The target is acylphosphatase from Macrococcus: MITEHIRVYGRVQGVGFRNATAKLASKFKVTGTVQNVDDFVEVFISGEYDEVKAFSDKVIKGPAPFSKVISYEIKEISFRDFKQFKQI

The starting antibody Fv, with its heavy (H:) and light (L:) chains each numbered sequentially and target residues left unprefixed, is: VH: EVQLVESGGGLVQPGGSLRLSCAASGFPLSNYFIHWVRKAPGKGLEWVARILLSANMKRYADSVKGRFTISADTSKNTAYLQMNSLRAEDTAVYYCSRLNFERYKQNHYWGQGTLVTVSS VL: DIQMTQSPSSLSASVGDRVTITCRASQDITDSLAWYQEKPGKAPKLLIYSADSLLSGVPSRFSGSRSGTDFTLTISSLQPEDFATYYCQQDRSIPWTFGQGTKVEIK

All structures and effects on binding described here are computed, and none has been tested by experiment.

Q: What does L:S32E do in CDR-L1?

A: It is predicted to diminish binding. The serine's hydrogen bond to Arg7 becomes a salt bridge, and the glutamate rests against His5, though close to the similarly charged Glu42. Meanwhile L:Asp91 loses its own salt bridge to Arg7, L:Arg92 its hydrogen bond to Gln35, and H:Arg103 shifts from Ile74 to Lys53. The new pairing may not repay this disturbance, and the starting design remains the incumbent.

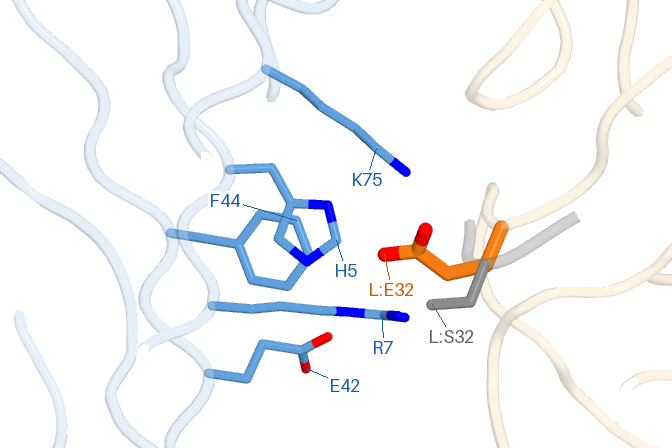
L:S32E with target His5, Arg7 and Glu42, showing the old side chain in gray, the new in orange and target residues in blue. Each close-up shows one of several predicted models, with close polar atoms joined by dashes; the text follows the consensus of the predictions, so the two can differ.

Q: How does H:F33I/L:Y49E/L:I94R fare?

A: This mutant is predicted to be severely damaging and is dropped. H:Ile33 still meets Tyr9. In the framework, L:Glu49 gains a salt bridge to Lys75 but gives up the tyrosine's hydrogen bond to the Glu76 backbone. L:Arg94 lies against Asp38 and Asp39 without forming a salt bridge. H:Phe101 also loses its backbone pairing with Ile74, which may matter, but no single mutation can be blamed.

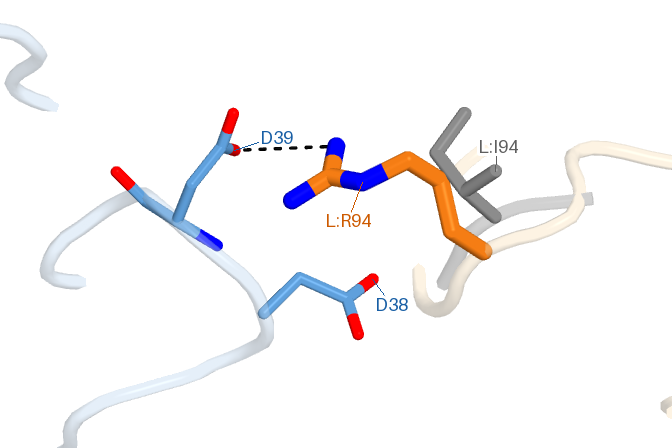
L:I94R with target Asp38 and Asp39.

Q: What happens with L:S93L in CDR-L3?

A: The mutation is predicted to be advantageous and gives a new incumbent. Serine only grazes Asp38, while leucine brushes both Val37 and Asp38. Extra nonpolar surface near Val37 could help, although such light contacts explain little.

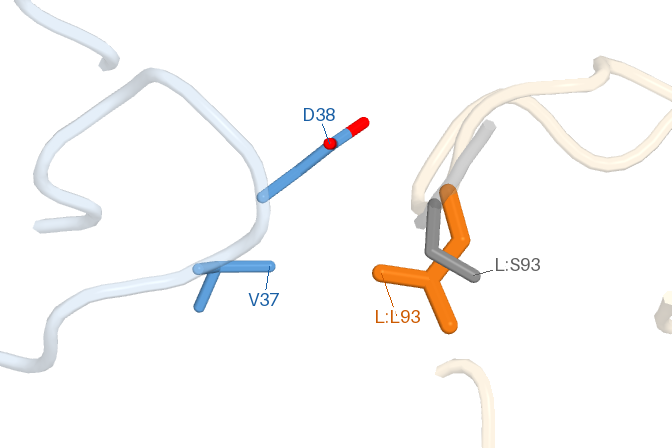
L:S93L with target Val37 and Asp38.

Q: What is the effect of L:T30V in CDR-L1?

A: It is predicted to be tolerated, with no real gain, so the incumbent stays. Threonine skims Phe44, and the similarly shaped valine skims Phe44 and Arg80. The lost hydroxyl appears to have been doing little.

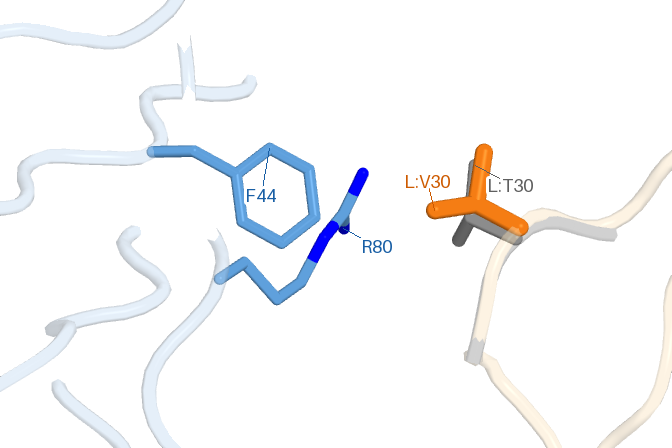
L:T30V with target Phe44 and Arg80.

Q: What comes of H:Q106Y/L:T30D/L:S32D?

A: Together these are predicted to boost binding, and all three are carried forward. In CDR-H3, a glutamine with only passing contact to Ile74 becomes a tyrosine that hydrogen-bonds to the Glu76 backbone. L:Asp30 forms a salt bridge with Arg80, and L:Asp32 forms one with Arg7. Like the earlier glutamate, L:Asp32 sits near Glu42, but this time neighbouring contacts survive. The acids plausibly suit these arginines, though the credit cannot be divided.

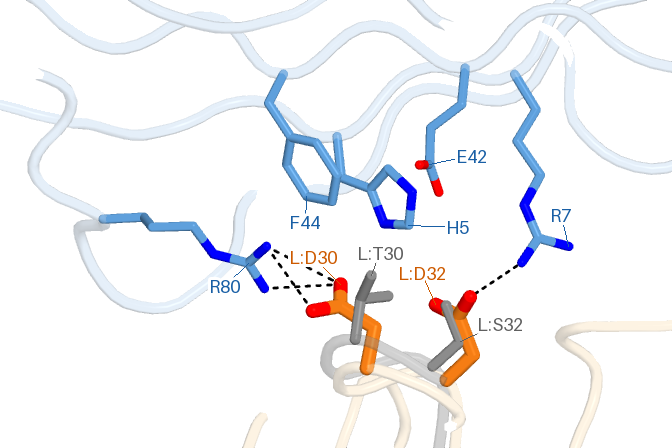
L:S32D and L:T30D with target Arg7, Glu42 and Arg80.

Q: How does H:N100V/H:N107A affect the design?

A: This CDR-H3 pair is predicted to be advantageous and joins the incumbent. Neither position makes lasting contact with the target, before or after. Elsewhere, H:Tyr106 adds a hydrogen bond to the Ile74 backbone, H:Leu52 reaches Ile70, and H:Arg103 moves from Ile74 to Lys53, while H:Tyr104 loses packing against the target's Tyr49. The benefit may be indirect, arising from how the loop sits.

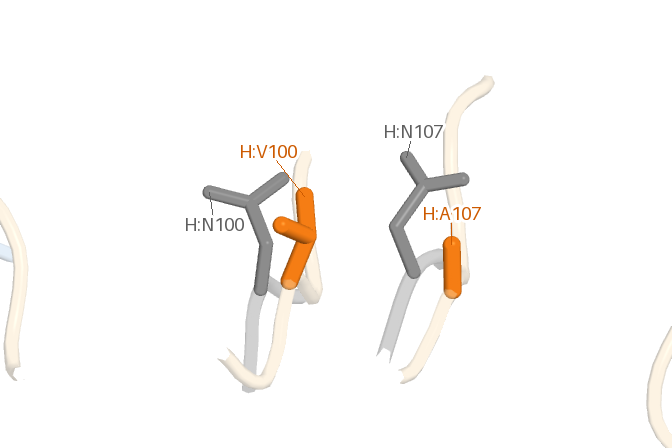
H:N100V and H:N107A, with no target residue near enough to draw.

Q: What about H:L52F/L:Y49N/L:I94T?

A: Binding is predicted to diminish, and the mutant is set aside. In CDR-H2, phenylalanine covers Ile70 and Ser71 just as leucine does, and L:Thr94 adds a hydrogen bond to Asp38. L:Asn49, however, scarcely reaches Lys75 and loses the bond to the Glu76 backbone, while H:Tyr106 loses its bond to Ile74. A looser hold on this strand is a plausible cause.

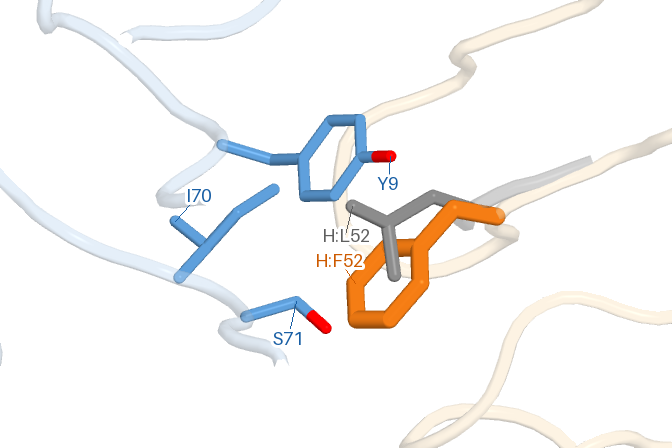
H:L52F with target Tyr9, Ile70 and Ser71.

Q: What does H:R50G/H:Y106R do?

A: It is predicted to be damaging and is not kept. Glycine removes the CDR-H2 salt bridge to Asp39, and H:Arg59 loses its bridge to Asp38. H:Arg106 finds no stable partner, whereas the tyrosine lies against Lys75 and bonds to the backbone of Ile74 and Glu76. Two patches lose contacts at once, so this mutant alone cannot say which matters more.

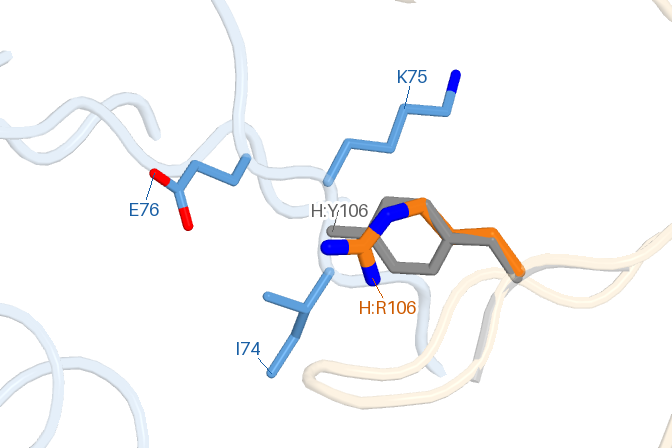
H:Y106R with target Ile74, Lys75 and Glu76.

Q: How does the design respond to H:N31W/H:E102M?

A: The pair is predicted to be tolerated, leaving the incumbent in place. In CDR-H1, tryptophan only brushes Ile70 and Ser71, as asparagine does. In CDR-H3, methionine keeps the glutamate's faint contact with Ile74 and adds one with Tyr72. H:Leu52 loses Ile70 and H:Tyr106 its Ile74 bond, without evident cost. Nonpolar bulk seems to add little at these fringe positions.

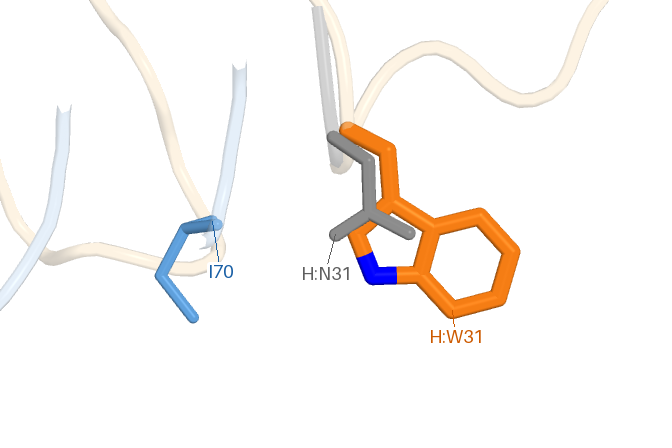
H:N31W with target Ile70.

Q: What follows from H:R59N in CDR-H2?

A: Predicted binding is essentially unchanged, and the incumbent stays. Arginine forms salt bridges with Asp38 and Asp39, whereas asparagine hardly reaches Asp39. These bridges appear dispensable, perhaps because water competes well for charges on a surface loop.

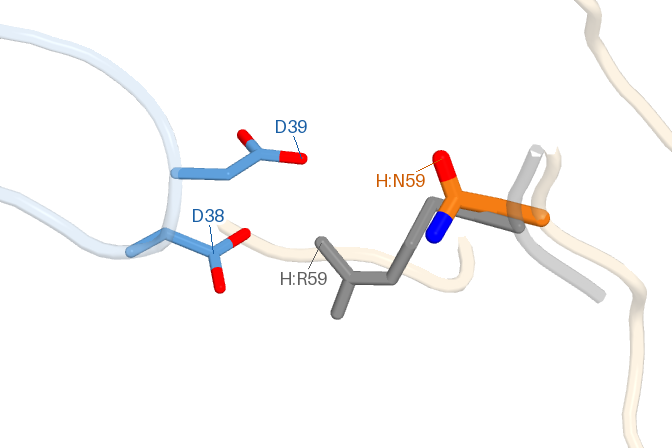
H:R59N with target Asp38 and Asp39.

Q: What is the result of H:Y104S/L:D32Q?

A: This mutant is predicted to be tolerated but is not adopted. Serine gives up the CDR-H3 hydrogen bond to the target's Tyr49. L:Gln32 trades the Arg7 salt bridge for hydrogen bonds to both Arg7 and Glu42, and rests on His5. A neutral amide can serve both charges without repulsion, though a gain here could be masking a loss at H:104. Since glutamine is as long as glutamate, length alone is unlikely to explain L:S32E.

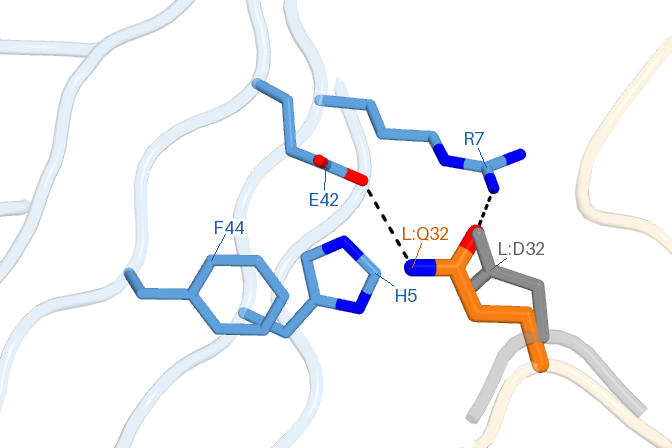
L:D32Q with target His5, Arg7 and Glu42.

Q: How does H:R103N/H:Y106R fare in CDR-H3?

A: It is predicted to diminish binding sharply and is discarded. H:Arg103 forms salt bridges with Glu4 and Asp57, hydrogen-bonds to Ser56 and lies along Lys53 despite their shared charge. Asparagine keeps none of this and merely grazes Tyr72. H:Arg106 again fails to reproduce the tyrosine's contacts. The drop exceeds that of the other H:Y106R mutant, suggesting an important role for H:Arg103, though it is never changed alone.

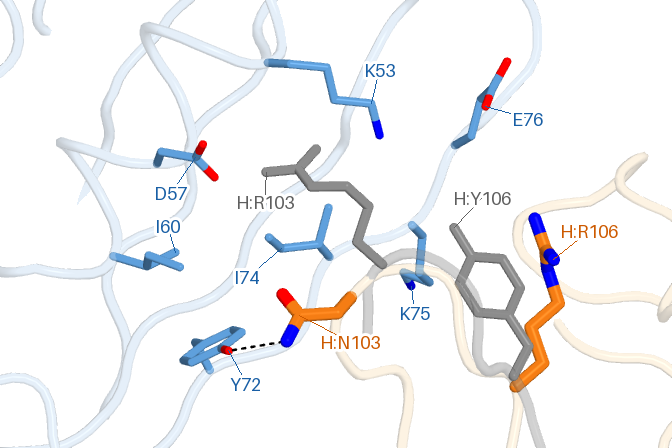
H:R103N and H:Y106R with target Lys53, Asp57, Ile74, Lys75 and Glu76.

Q: What happens with H:Y106F/L:I94K?

A: The combination is predicted to be damaging, so the incumbent holds. L:Lys94 keeps the backbone hydrogen bond to Asp38 and adds salt bridges to Asp38 and Asp39. H:Phe106, lacking only the hydroxyl, loses both bonds to the target's backbone and its contact with Lys75. The hydroxyl may hold the ring in place, although a cost from the lysine cannot be excluded.

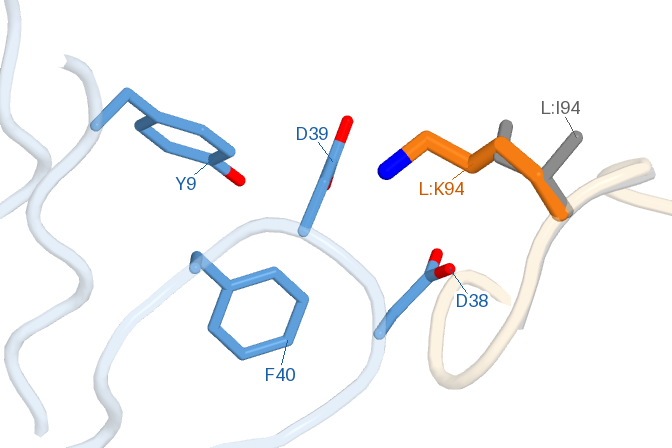
L:I94K with target Asp38 and Asp39.

Q: What is the effect of H:R50L?

A: It is predicted to be tolerated, and the incumbent is retained. The Asp39 salt bridge disappears, along with the contacts of H:Arg59 with Asp38 and H:Met57 with Tyr9. H:R50G/H:Y106R loses the same two salt bridges, so its setback more likely comes from replacing H:Tyr106, or from a cost peculiar to glycine.

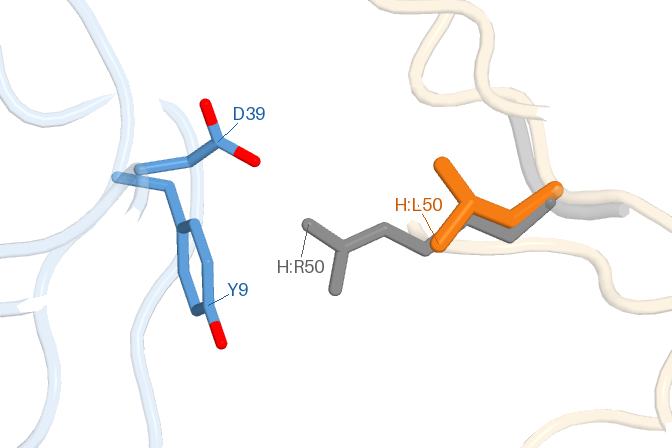
H:R50L with target Tyr9 and Asp39.

Q: What comes of H:L99Y/H:Y104K/H:Y106F?

A: These CDR-H3 mutations are predicted to diminish binding and are left behind. H:99 stays out of steady contact with either side chain. H:Lys104 loses the hydrogen bond to the target's Tyr49, and H:Phe106 only skims Ile74 and Glu76. The missing H:106 hydroxyl is again a suspect, though not an isolated one.

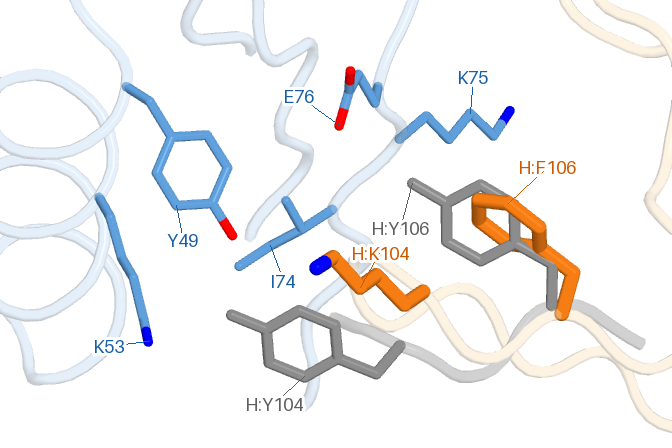
H:Y106F and H:Y104K with target Tyr49, Lys53, Ile74 and Glu76.

Q: What does L:D31Y do in CDR-L1?

A: It is predicted to be tolerated, without displacing the incumbent. A salt bridge to Arg80 gives way to a ring resting against that arginine. The packing may compensate, and L:Asp30 still supplies a countercharge.

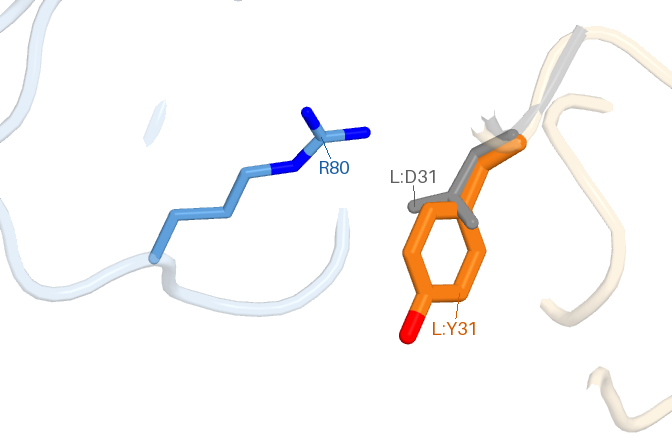
L:D31Y with target Arg80.

Q: How does H:N31D affect the design?

A: No appreciable change in binding is predicted, and the asparagine stays. Both side chains make only glancing contact with Ile70 and Ser71, neither of which offers the new charge a salt bridge.

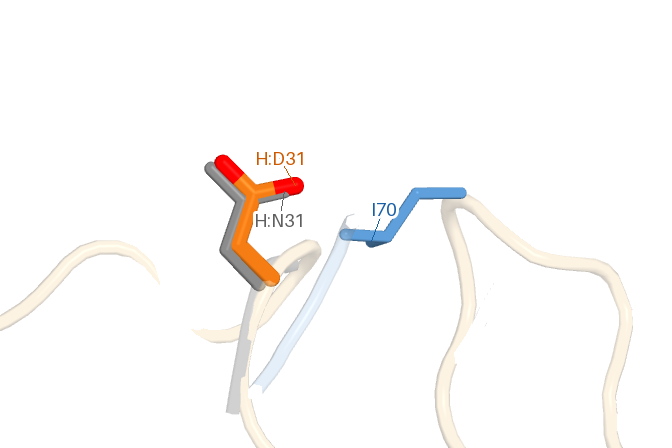
H:N31D with target Ile70.

The best design carries H:N100V/H:Q106Y/H:N107A/L:T30D/L:S32D/L:S93L and is predicted to bind far better than the start, with a confidently modelled interface.

Its sequence is: VH: EVQLVESGGGLVQPGGSLRLSCAASGFPLSNYFIHWVRKAPGKGLEWVARILLSANMKRYADSVKGRFTISADTSKNTAYLQMNSLRAEDTAVYYCSRLVFERYKYAHYWGQGTLVTVSS VL: DIQMTQSPSSLSASVGDRVTITCRASQDIDDDLAWYQEKPGKAPKLLIYSADSLLSGVPSRFSGSRSGTDFTLTISSLQPEDFATYYCQQDRLIPWTFGQGTKVEIK

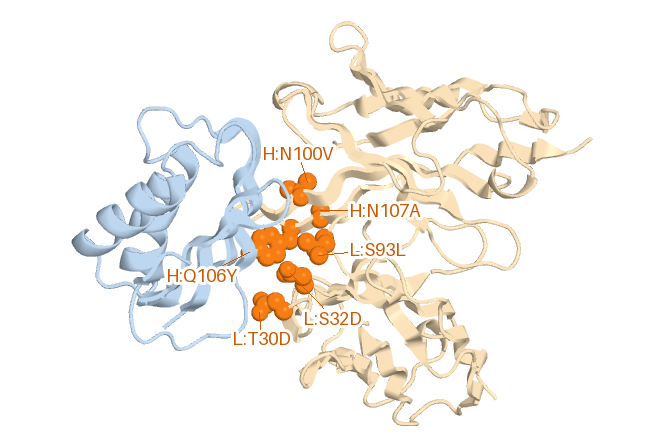
The final complex, with the target in pale blue, the binder in pale orange and side chains that differ from the start as orange spheres.

The predictions favor a binder that grips the target's Ile74 to Glu76 strand, using the backbone of H:Phe101 and tyrosines at H:106 and L:49 that combine packing with hydrogen bonds. They also favor a long, positive side chain at H:103 to span Glu4 and Asp57. Replacing either tyrosine or that arginine is best avoided: every mutant that does so is predicted to be damaging, although each carries other mutations too.

Opposite Arg7 and Arg80, the models favor aspartates in CDR-L1, with room for glutamine at L:32 or tyrosine at L:31, but disfavor glutamate at L:32. Leucine is preferred to serine at L:93, near Val37, and valine and alanine together to the asparagines at H:100 and H:107. Charge pairing with Asp38 and Asp39 appears less valuable: either H:Arg50 or H:Arg59 can be replaced, and no mutant with a polar or positive residue in place of L:Ile94 matches its incumbent.